Biochemist: How does a nanobody grip a surface where aromatic rings sit among both acidic and basic side chains? That is the problem at this site on a SufE family protein from an unclassified Hoeflea.

The target is: MSKLQTIIDDFEYLDDWEDRYRYLIEIGKALPEMPKSEQIDENKVKGCASQVWLVAETKPGDPGDPVMIYRGDSDAHIVRGLVAIVLAATSGEKASAVENLDETALMSRLGLGEHLSTQRANGLRSMVMRIKAHAAAARAAA

The starting nanobody is: DVQLQASGGGSVQAGGSLRLSCVASQNLADDTLLGWYRQVPGSQRERVALIDDDVTKYAGSVEGRFTISRDNAKNSIYLQMNNLKPEDSAVYYCRALLLHEYWGQGTQVTVSS

Computed backbone of the complex, before any changes:
Amino acid sequence: MSKLQTIIDDFEYLDDWEDRYRYLIEIGKALPEMPKSEQIDENKVKGCASQVWLVAETKPGDPGDPVMIYRGDSDAHIVRGLVAIVLAATSGEKASAVENLDETALMSRLGLGEHLSTQRANGLRSMVMRIKAHAAAARAAA
Amino acid sequence: DVQLQASGGGSVQAGGSLRLSCVASQNLADDTLLGWYRQVPGSQRERVALIDDDVTKYAGSVEGRFTISRDNAKNSIYLQMNNLKPEDSAVYYCRALLLHEYWGQGTQVTVSS
């Protein structure tokens, strides 16, 4: 079972908003800290109320379709949980699959629209847009 | 360490209104889950209202009558209680949850017929 599917299953099992909130904090705690040298404006995601950093790397994959590897961090506890979800959905995937990610469907499956503030929902969309841009650039360079 | 100070309780006749306040000893992060709970002696504490930024949730028994709100500049959360009923009589506790869980000391609400 993929890491993303495990997160989806856990959210669907957790009916209570407080339990989902605690779960977000817990998966955020497991997110590896990004070195301070990478917490720079170049890596910063715009459109997030808290600070969010993303870095992208590629690994060899199909011709013209490299595998994307992402790392991310944030200075807010709930947002680290959201970063962990986005990375679970995108890191290790082909660039073409990343570009086609339906973030609205993902948020709907997780029930996040009912539990996320407007600012956090917009921040998540901004993170996904940045990730898709990295994937598109990786494909163009391939 | 966060300390929460609850106030605003009192006695009121049914149909009346009260506003509860809860002041935190230090700034509350925007991602703190805040709430009000209540307890009648001999019963378990029950959740009344939760707020996380612009998202609110209420117990069915108070929906439409109670409103939770937050004022970050004052490190405070509020519970506006309208159309009070005798069944709303309880000690009301505020709660802050992030990495740790903090509770206020409680404020008594008594609604008479």

Structural biologist: It has to cover the rings while pairing the charges. Each effect I describe comes from rating a modelled interface, so structures and outcomes alike are computed, not measured. Numbering is sequential along each chain, without an antibody scheme. Every candidate modifies the template, the best nanobody so far; replaced residues are the binder's, and those they touch are the target's.

Biochemist: Take D31E+D52R+L97F. In CDR1, D31 hydrogen-bonds to the backbone of target H77 and I78. In CDR2, D52 pairs with R120, and in CDR3, L97 lies against E18 and R22.

Structural biologist: Predicted affinity falls, and no reliable pose emerges. R52 might repel target R120, but the three replacements can't be separated.

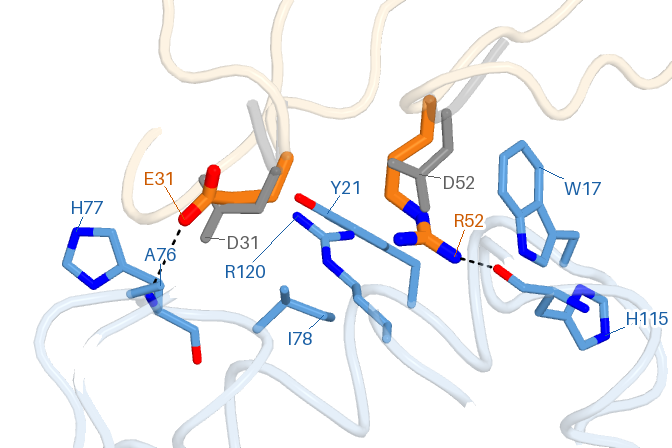
D31E+D52R near target Y21, H77, I78 and R120, with old side chains gray, new ones orange and target residues blue. Only one of the repeated predictions is pictured each time, with dashes for its possible hydrogen bonds; the text follows the consensus of the predictions, so the two can differ.

Biochemist: What about D53W+T56Y in CDR2? D53 hydrogen-bonds to target S117, while T56 has no lasting partner.

Structural biologist: Predicted affinity is about unchanged, so the template stays. W53 rests against target A49, S117 and Q119, and Y56 remains unengaged. The pose shifts and binder D31 trades its hydrogen bonds for others, so gains may cancel losses.

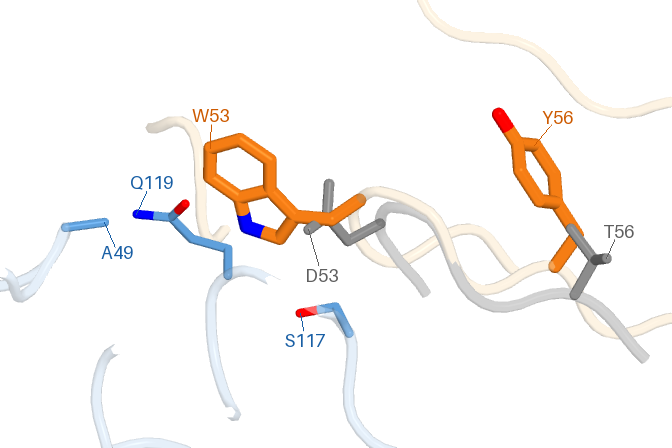
D53W+T56Y with target A49, S117 and Q119.

Biochemist: And L33F+L97V+L99I? L33 in CDR1 covers target W17 and Y21, L97 meets E18 and R22, and L99 touches H77.

Structural biologist: Expected affinity holds level, and nothing is kept. F33 adds target I78 and I99 adds I25, but V97 scarcely reaches its partners and position 33 loses its backbone hydrogen bond to Y21, plausibly an even trade.

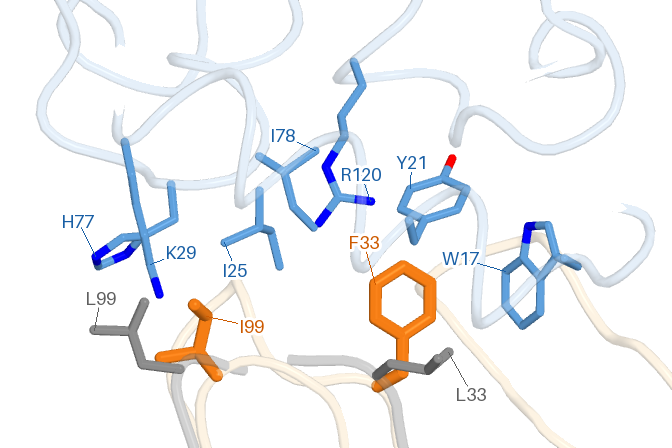
L33F+L99I with target W17, Y21, I25, H77 and I78.

Biochemist: D31G+V55F? D31 holds the target backbone, and V55 in CDR2 sits against W17 and S117.

Structural biologist: This is expected to be a weaker binder, and its placement is uncertain. Glycine has no side chain to accept those hydrogen bonds, though phenylalanine's bulk could also matter.

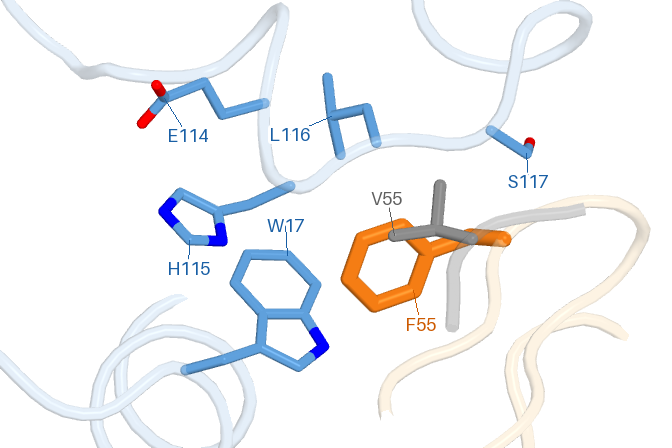
V55F near target W17, H115 and S117.

Biochemist: T32S+E101D? T32 grazes target Y21. E101 in CDR3 pairs with R22 but lies near the like-charged E18.

Structural biologist: Predicted affinity rises, making this the template. S32 just brushes target R120, while D101 keeps the R22 salt bridge without approaching E18. Reduced repulsion may help, but neither replacement is tested alone.

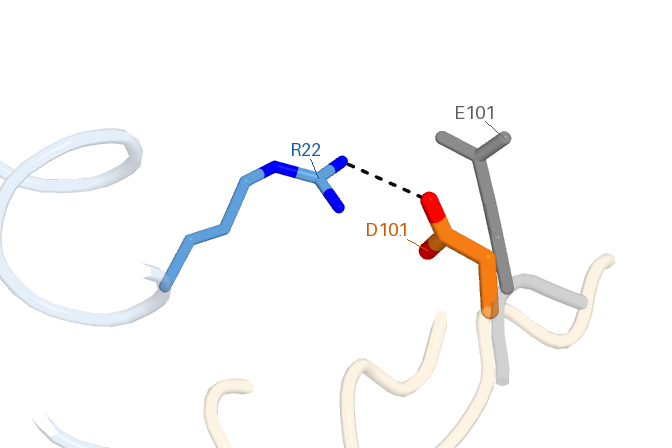
E101D beside target R22.

Biochemist: How does D31E+L50T+D52Q fare? D31 meets target A76, H77 and I78, L50 in CDR2 touches W17, and D52 contacts W17, Y21 and R120.

Structural biologist: It is expected to enhance affinity, and all three carry forward. E31 retains the hydrogen bonds to the target backbone and adds contacts with I78 and Y21. T50 disengages and Q52 rests on Y21. Binder D53 takes over the R120 salt bridge, and L97 gains a backbone hydrogen bond to Y21. The benefit may lie in this collective rearrangement.

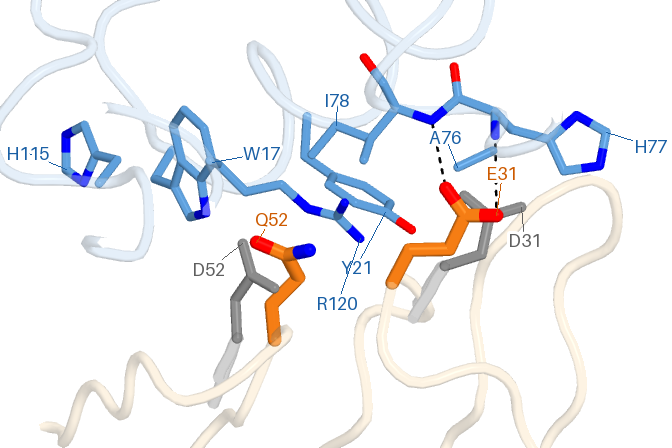
D31E+D52Q with target Y21, H77, I78 and R120.

Biochemist: L33M+D101E? L33 now lies against target E18 and Y21, and D101 pairs with R22.

Structural biologist: This is expected to be a stronger binder and becomes the template. M33 keeps those contacts and also reaches target W17, perhaps because flexible methionine fits well against rings. E101 is again near E18, so that repulsion seems tolerable.

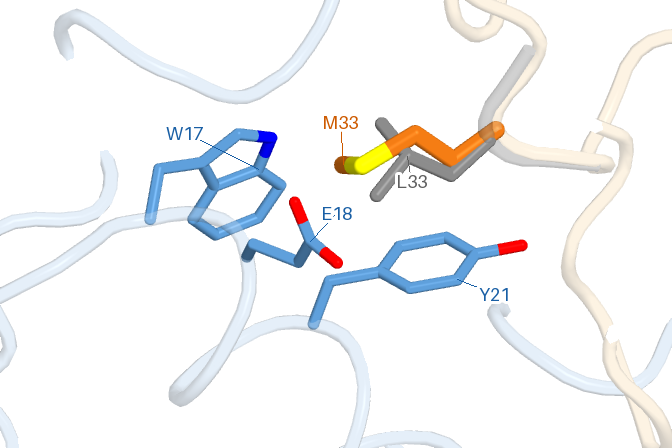
L33M with target W17, E18 and Y21.

Biochemist: E31L+L99A? E31 hydrogen-bonds to target H77 and I78, and L99 leans on K29 and H77.

Structural biologist: Predicted affinity falls sharply, with no dependable pose. Leucine's side chain cannot hydrogen-bond and alanine offers little surface, so either could contribute.

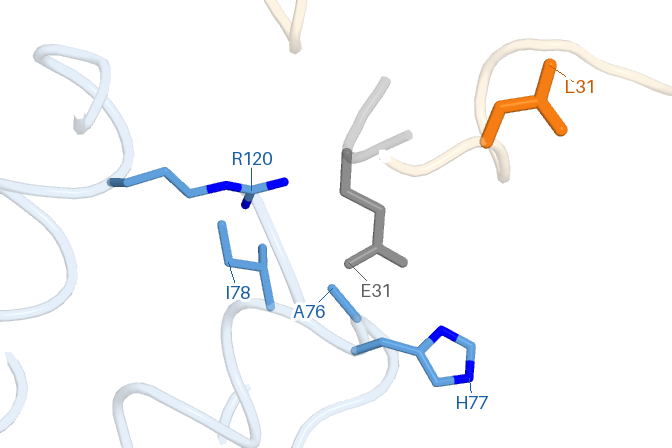
E31L laid onto the template's pose, near target A76, H77 and I78.

Biochemist: What of Q52T+K57I in CDR2? Q52 touches target Y21, while K57 lies along W17 and hydrogen-bonds to H115.

Structural biologist: The pair is expected to reduce affinity greatly. T52 still meets Y21 and I57 meets W17, but the H115 bond disappears, and binder M33 loses its W17 contact and Y21 hydrogen bond. Those losses probably outweigh new contacts from binder D54.

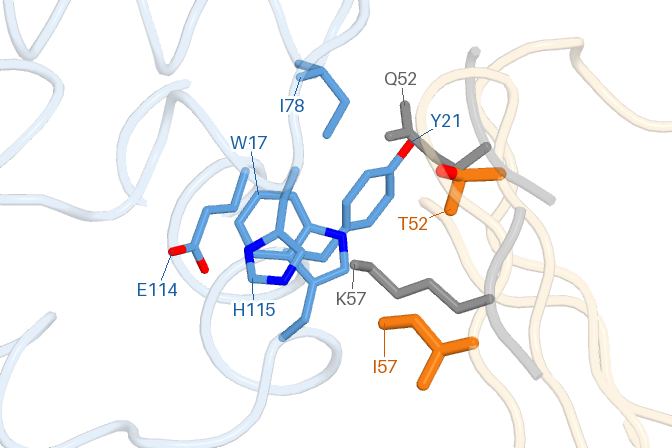
Q52T+K57I with target W17, Y21 and H115.

Biochemist: S32R+L97F? S32 only skims target Y21. L97 touches Y21 and R22, and its backbone bonds to Y21.

Structural biologist: Expect a much weaker binder. R32 stays peripheral, F97 keeps the packing without the hydrogen bond, and binder L99 leaves target K29. The ring may nudge CDR3 out of position.

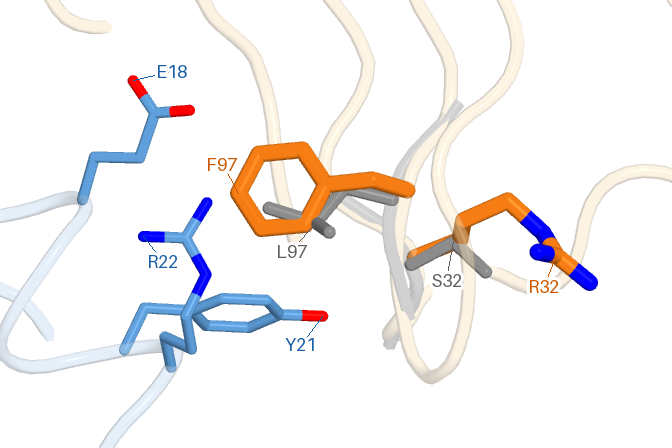
S32R+L97F with target E18, Y21 and R22.

Biochemist: E31P+S32N+D53Y? E31 holds the target backbone, S32 grazes Y21, and D53 pairs with R120.

Structural biologist: There is a steep fall in predicted affinity, and the complex can't be placed reliably. Removing two engaged carboxylates is a plausible cause, and proline may also distort CDR1.

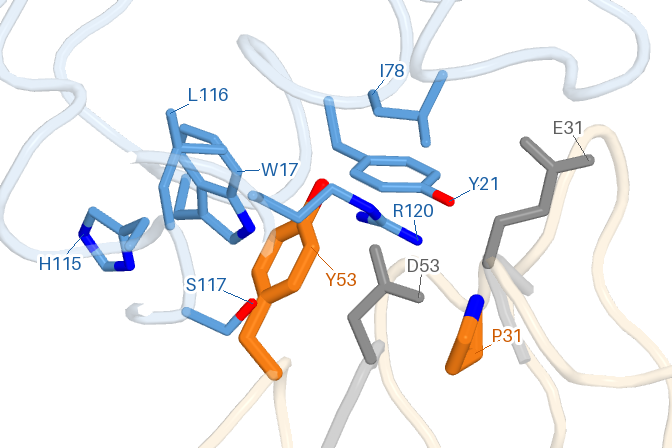
E31P+D53Y near target Y21, I78 and R120.

Biochemist: L98F+L99Y? Both CDR3 leucines touch target H77, with L98 also on I25 and L99 on K29.

Structural biologist: These are expected to reduce affinity substantially. Yet the packing persists, and Y99 adds I25 and a hydrogen bond to H77. The contacts don't explain this result.

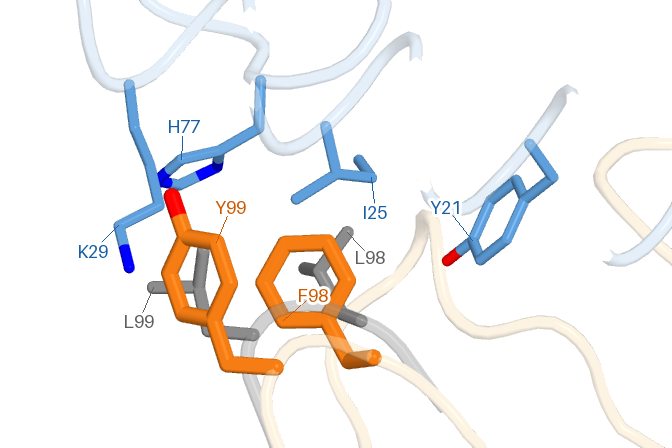
L98F+L99Y with target I25, K29 and H77.

Biochemist: S32D+K57N? S32 hardly reaches target Y21, whereas K57 spans W17 and H115.

Structural biologist: Predicted affinity falls a long way, leaving no trustworthy pose. Asparagine may be too short to stand in for lysine, and a more negative binder may suit the target's nearby acids poorly.

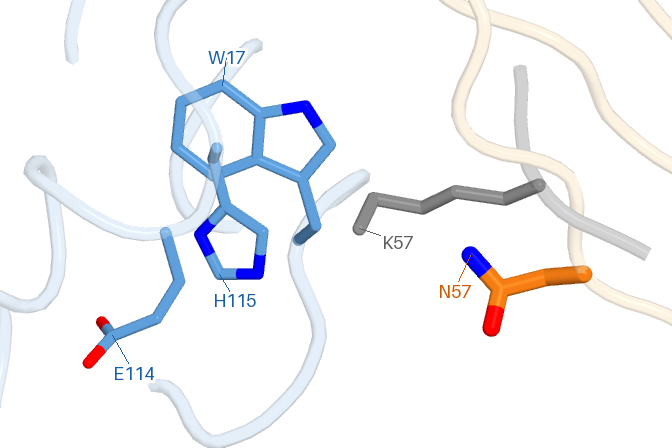
K57N near target W17, E114 and H115.

Biochemist: Consider E31W+M33Y+L99W. E31 bonds to target H77 and I78, M33 covers W17, E18 and Y21, and L99 meets K29 and H77.

Structural biologist: This candidate is expected to be a far weaker binder. Its contacts are uncertain, but three large rings could crowd the interface, and the carboxylate at 31 is gone.

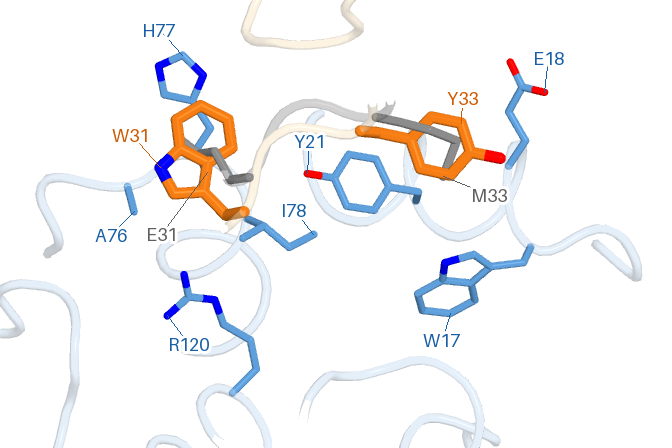
E31W+M33Y near target W17, Y21, H77 and I78.

Biochemist: S32A+M33L+K57H? S32 brushes target Y21, while M33 and K57 both count W17 among their partners.

Structural biologist: Predicted affinity falls. A32 remains marginal, neither L33 nor H57 reaches W17, and H57 touches H115 without a hydrogen bond. Uncovering the target's tryptophan is a likely cost.

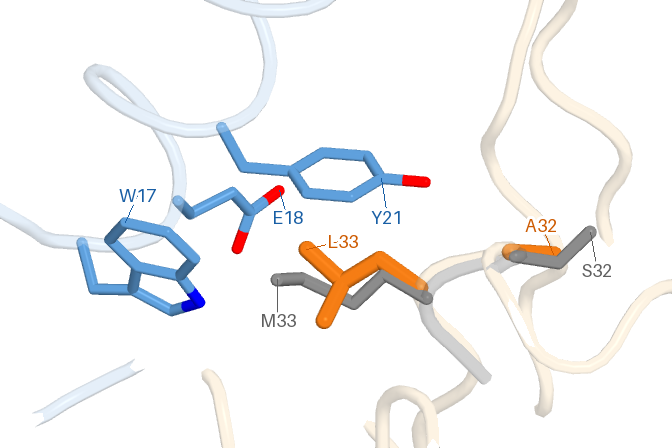
S32A+M33L with target W17, E18 and Y21.

Biochemist: L97Y+L99F? L97 sits against target Y21 and R22, and L99 against K29 and H77.

Structural biologist: Together they are expected to reduce affinity markedly. Both rings keep those partners and F99 adds I25, but binder positions 33 and 97 lose their backbone hydrogen bonds to Y21. Extra bulk may spoil the geometry those bonds require.

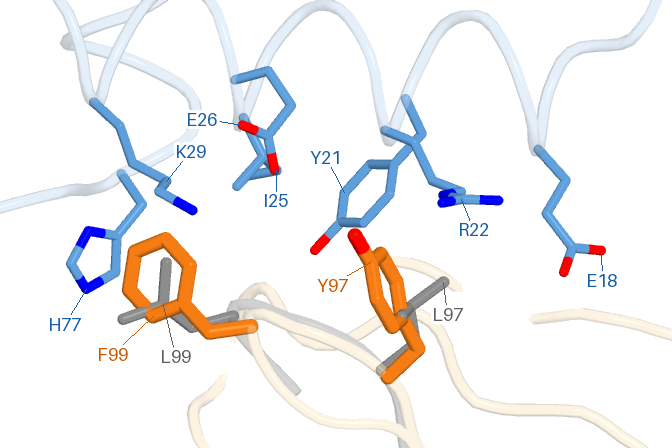
L97Y+L99F with target Y21, R22, I25, K29 and H77.

Biochemist: And E31D+S32A+Q52N? E31 contacts target Y21, A76, H77 and I78, Q52 rests on Y21, and S32 skims it.

Structural biologist: Predicted affinity falls sharply. A32 and N52 keep similar contacts. D31 still bonds to the target backbone but loses A76 and the bond to H77's side chain, while binder L97 loses its Y21 hydrogen bond. Shorter side chains may seat the loops differently, though that only partly explains so large a drop.

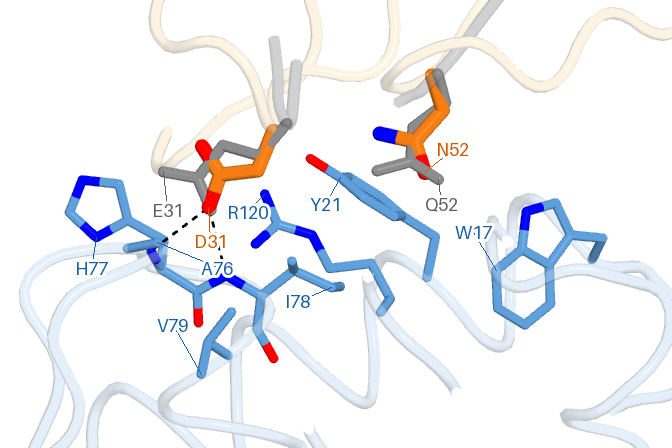
E31D+Q52N with target Y21, A76, H77 and I78.

Biochemist: Which design comes out best overall?

Structural biologist: The template carrying D31E+T32S+L33M+L50T+D52Q, with position 101 back at glutamate. It is expected to be a much stronger binder than the start, and its interface is confidently modelled.

Its sequence is: DVQLQASGGGSVQAGGSLRLSCVASQNLADESMLGWYRQVPGSQRERVATIQDDVTKYAGSVEGRFTISRDNAKNSIYLQMNNLKPEDSAVYYCRALLLHEYWGQGTQVTVSS

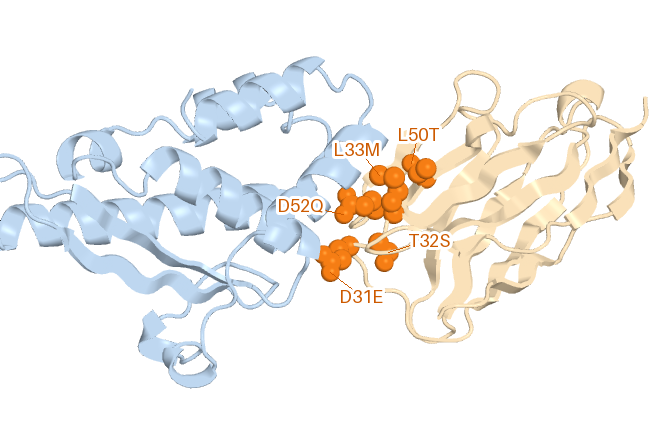
The whole final complex, with the target pale blue, the binder pale orange and side chains that differ from the start as orange spheres.

Biochemist: So what does this target want from a binder?

Structural biologist: Replacements come in groups, so individual preferences are inferences. The predictions favor glutamate at binder position 31 to hydrogen-bond with target H77 and I78, flexible methionine at 33 across W17 and Y21, and lysine at 57 to span W17 and H115. Target Y21 looks central, touching binder Q52 and bonding to the backbone at 33 and 97.

Around that core, they favor matched charges: binder D53 with target R120, E101 with R22, framework R47 with D16 and E18, and R95 with E18, which also hydrogen-bonds to binder Y37. They favor keeping leucines at 97 to 99, and argue against aromatic rings there, removing the acid at 31 or replacing K57. Extra packing seems a poor exchange for the hydrogen bonds to target Y21.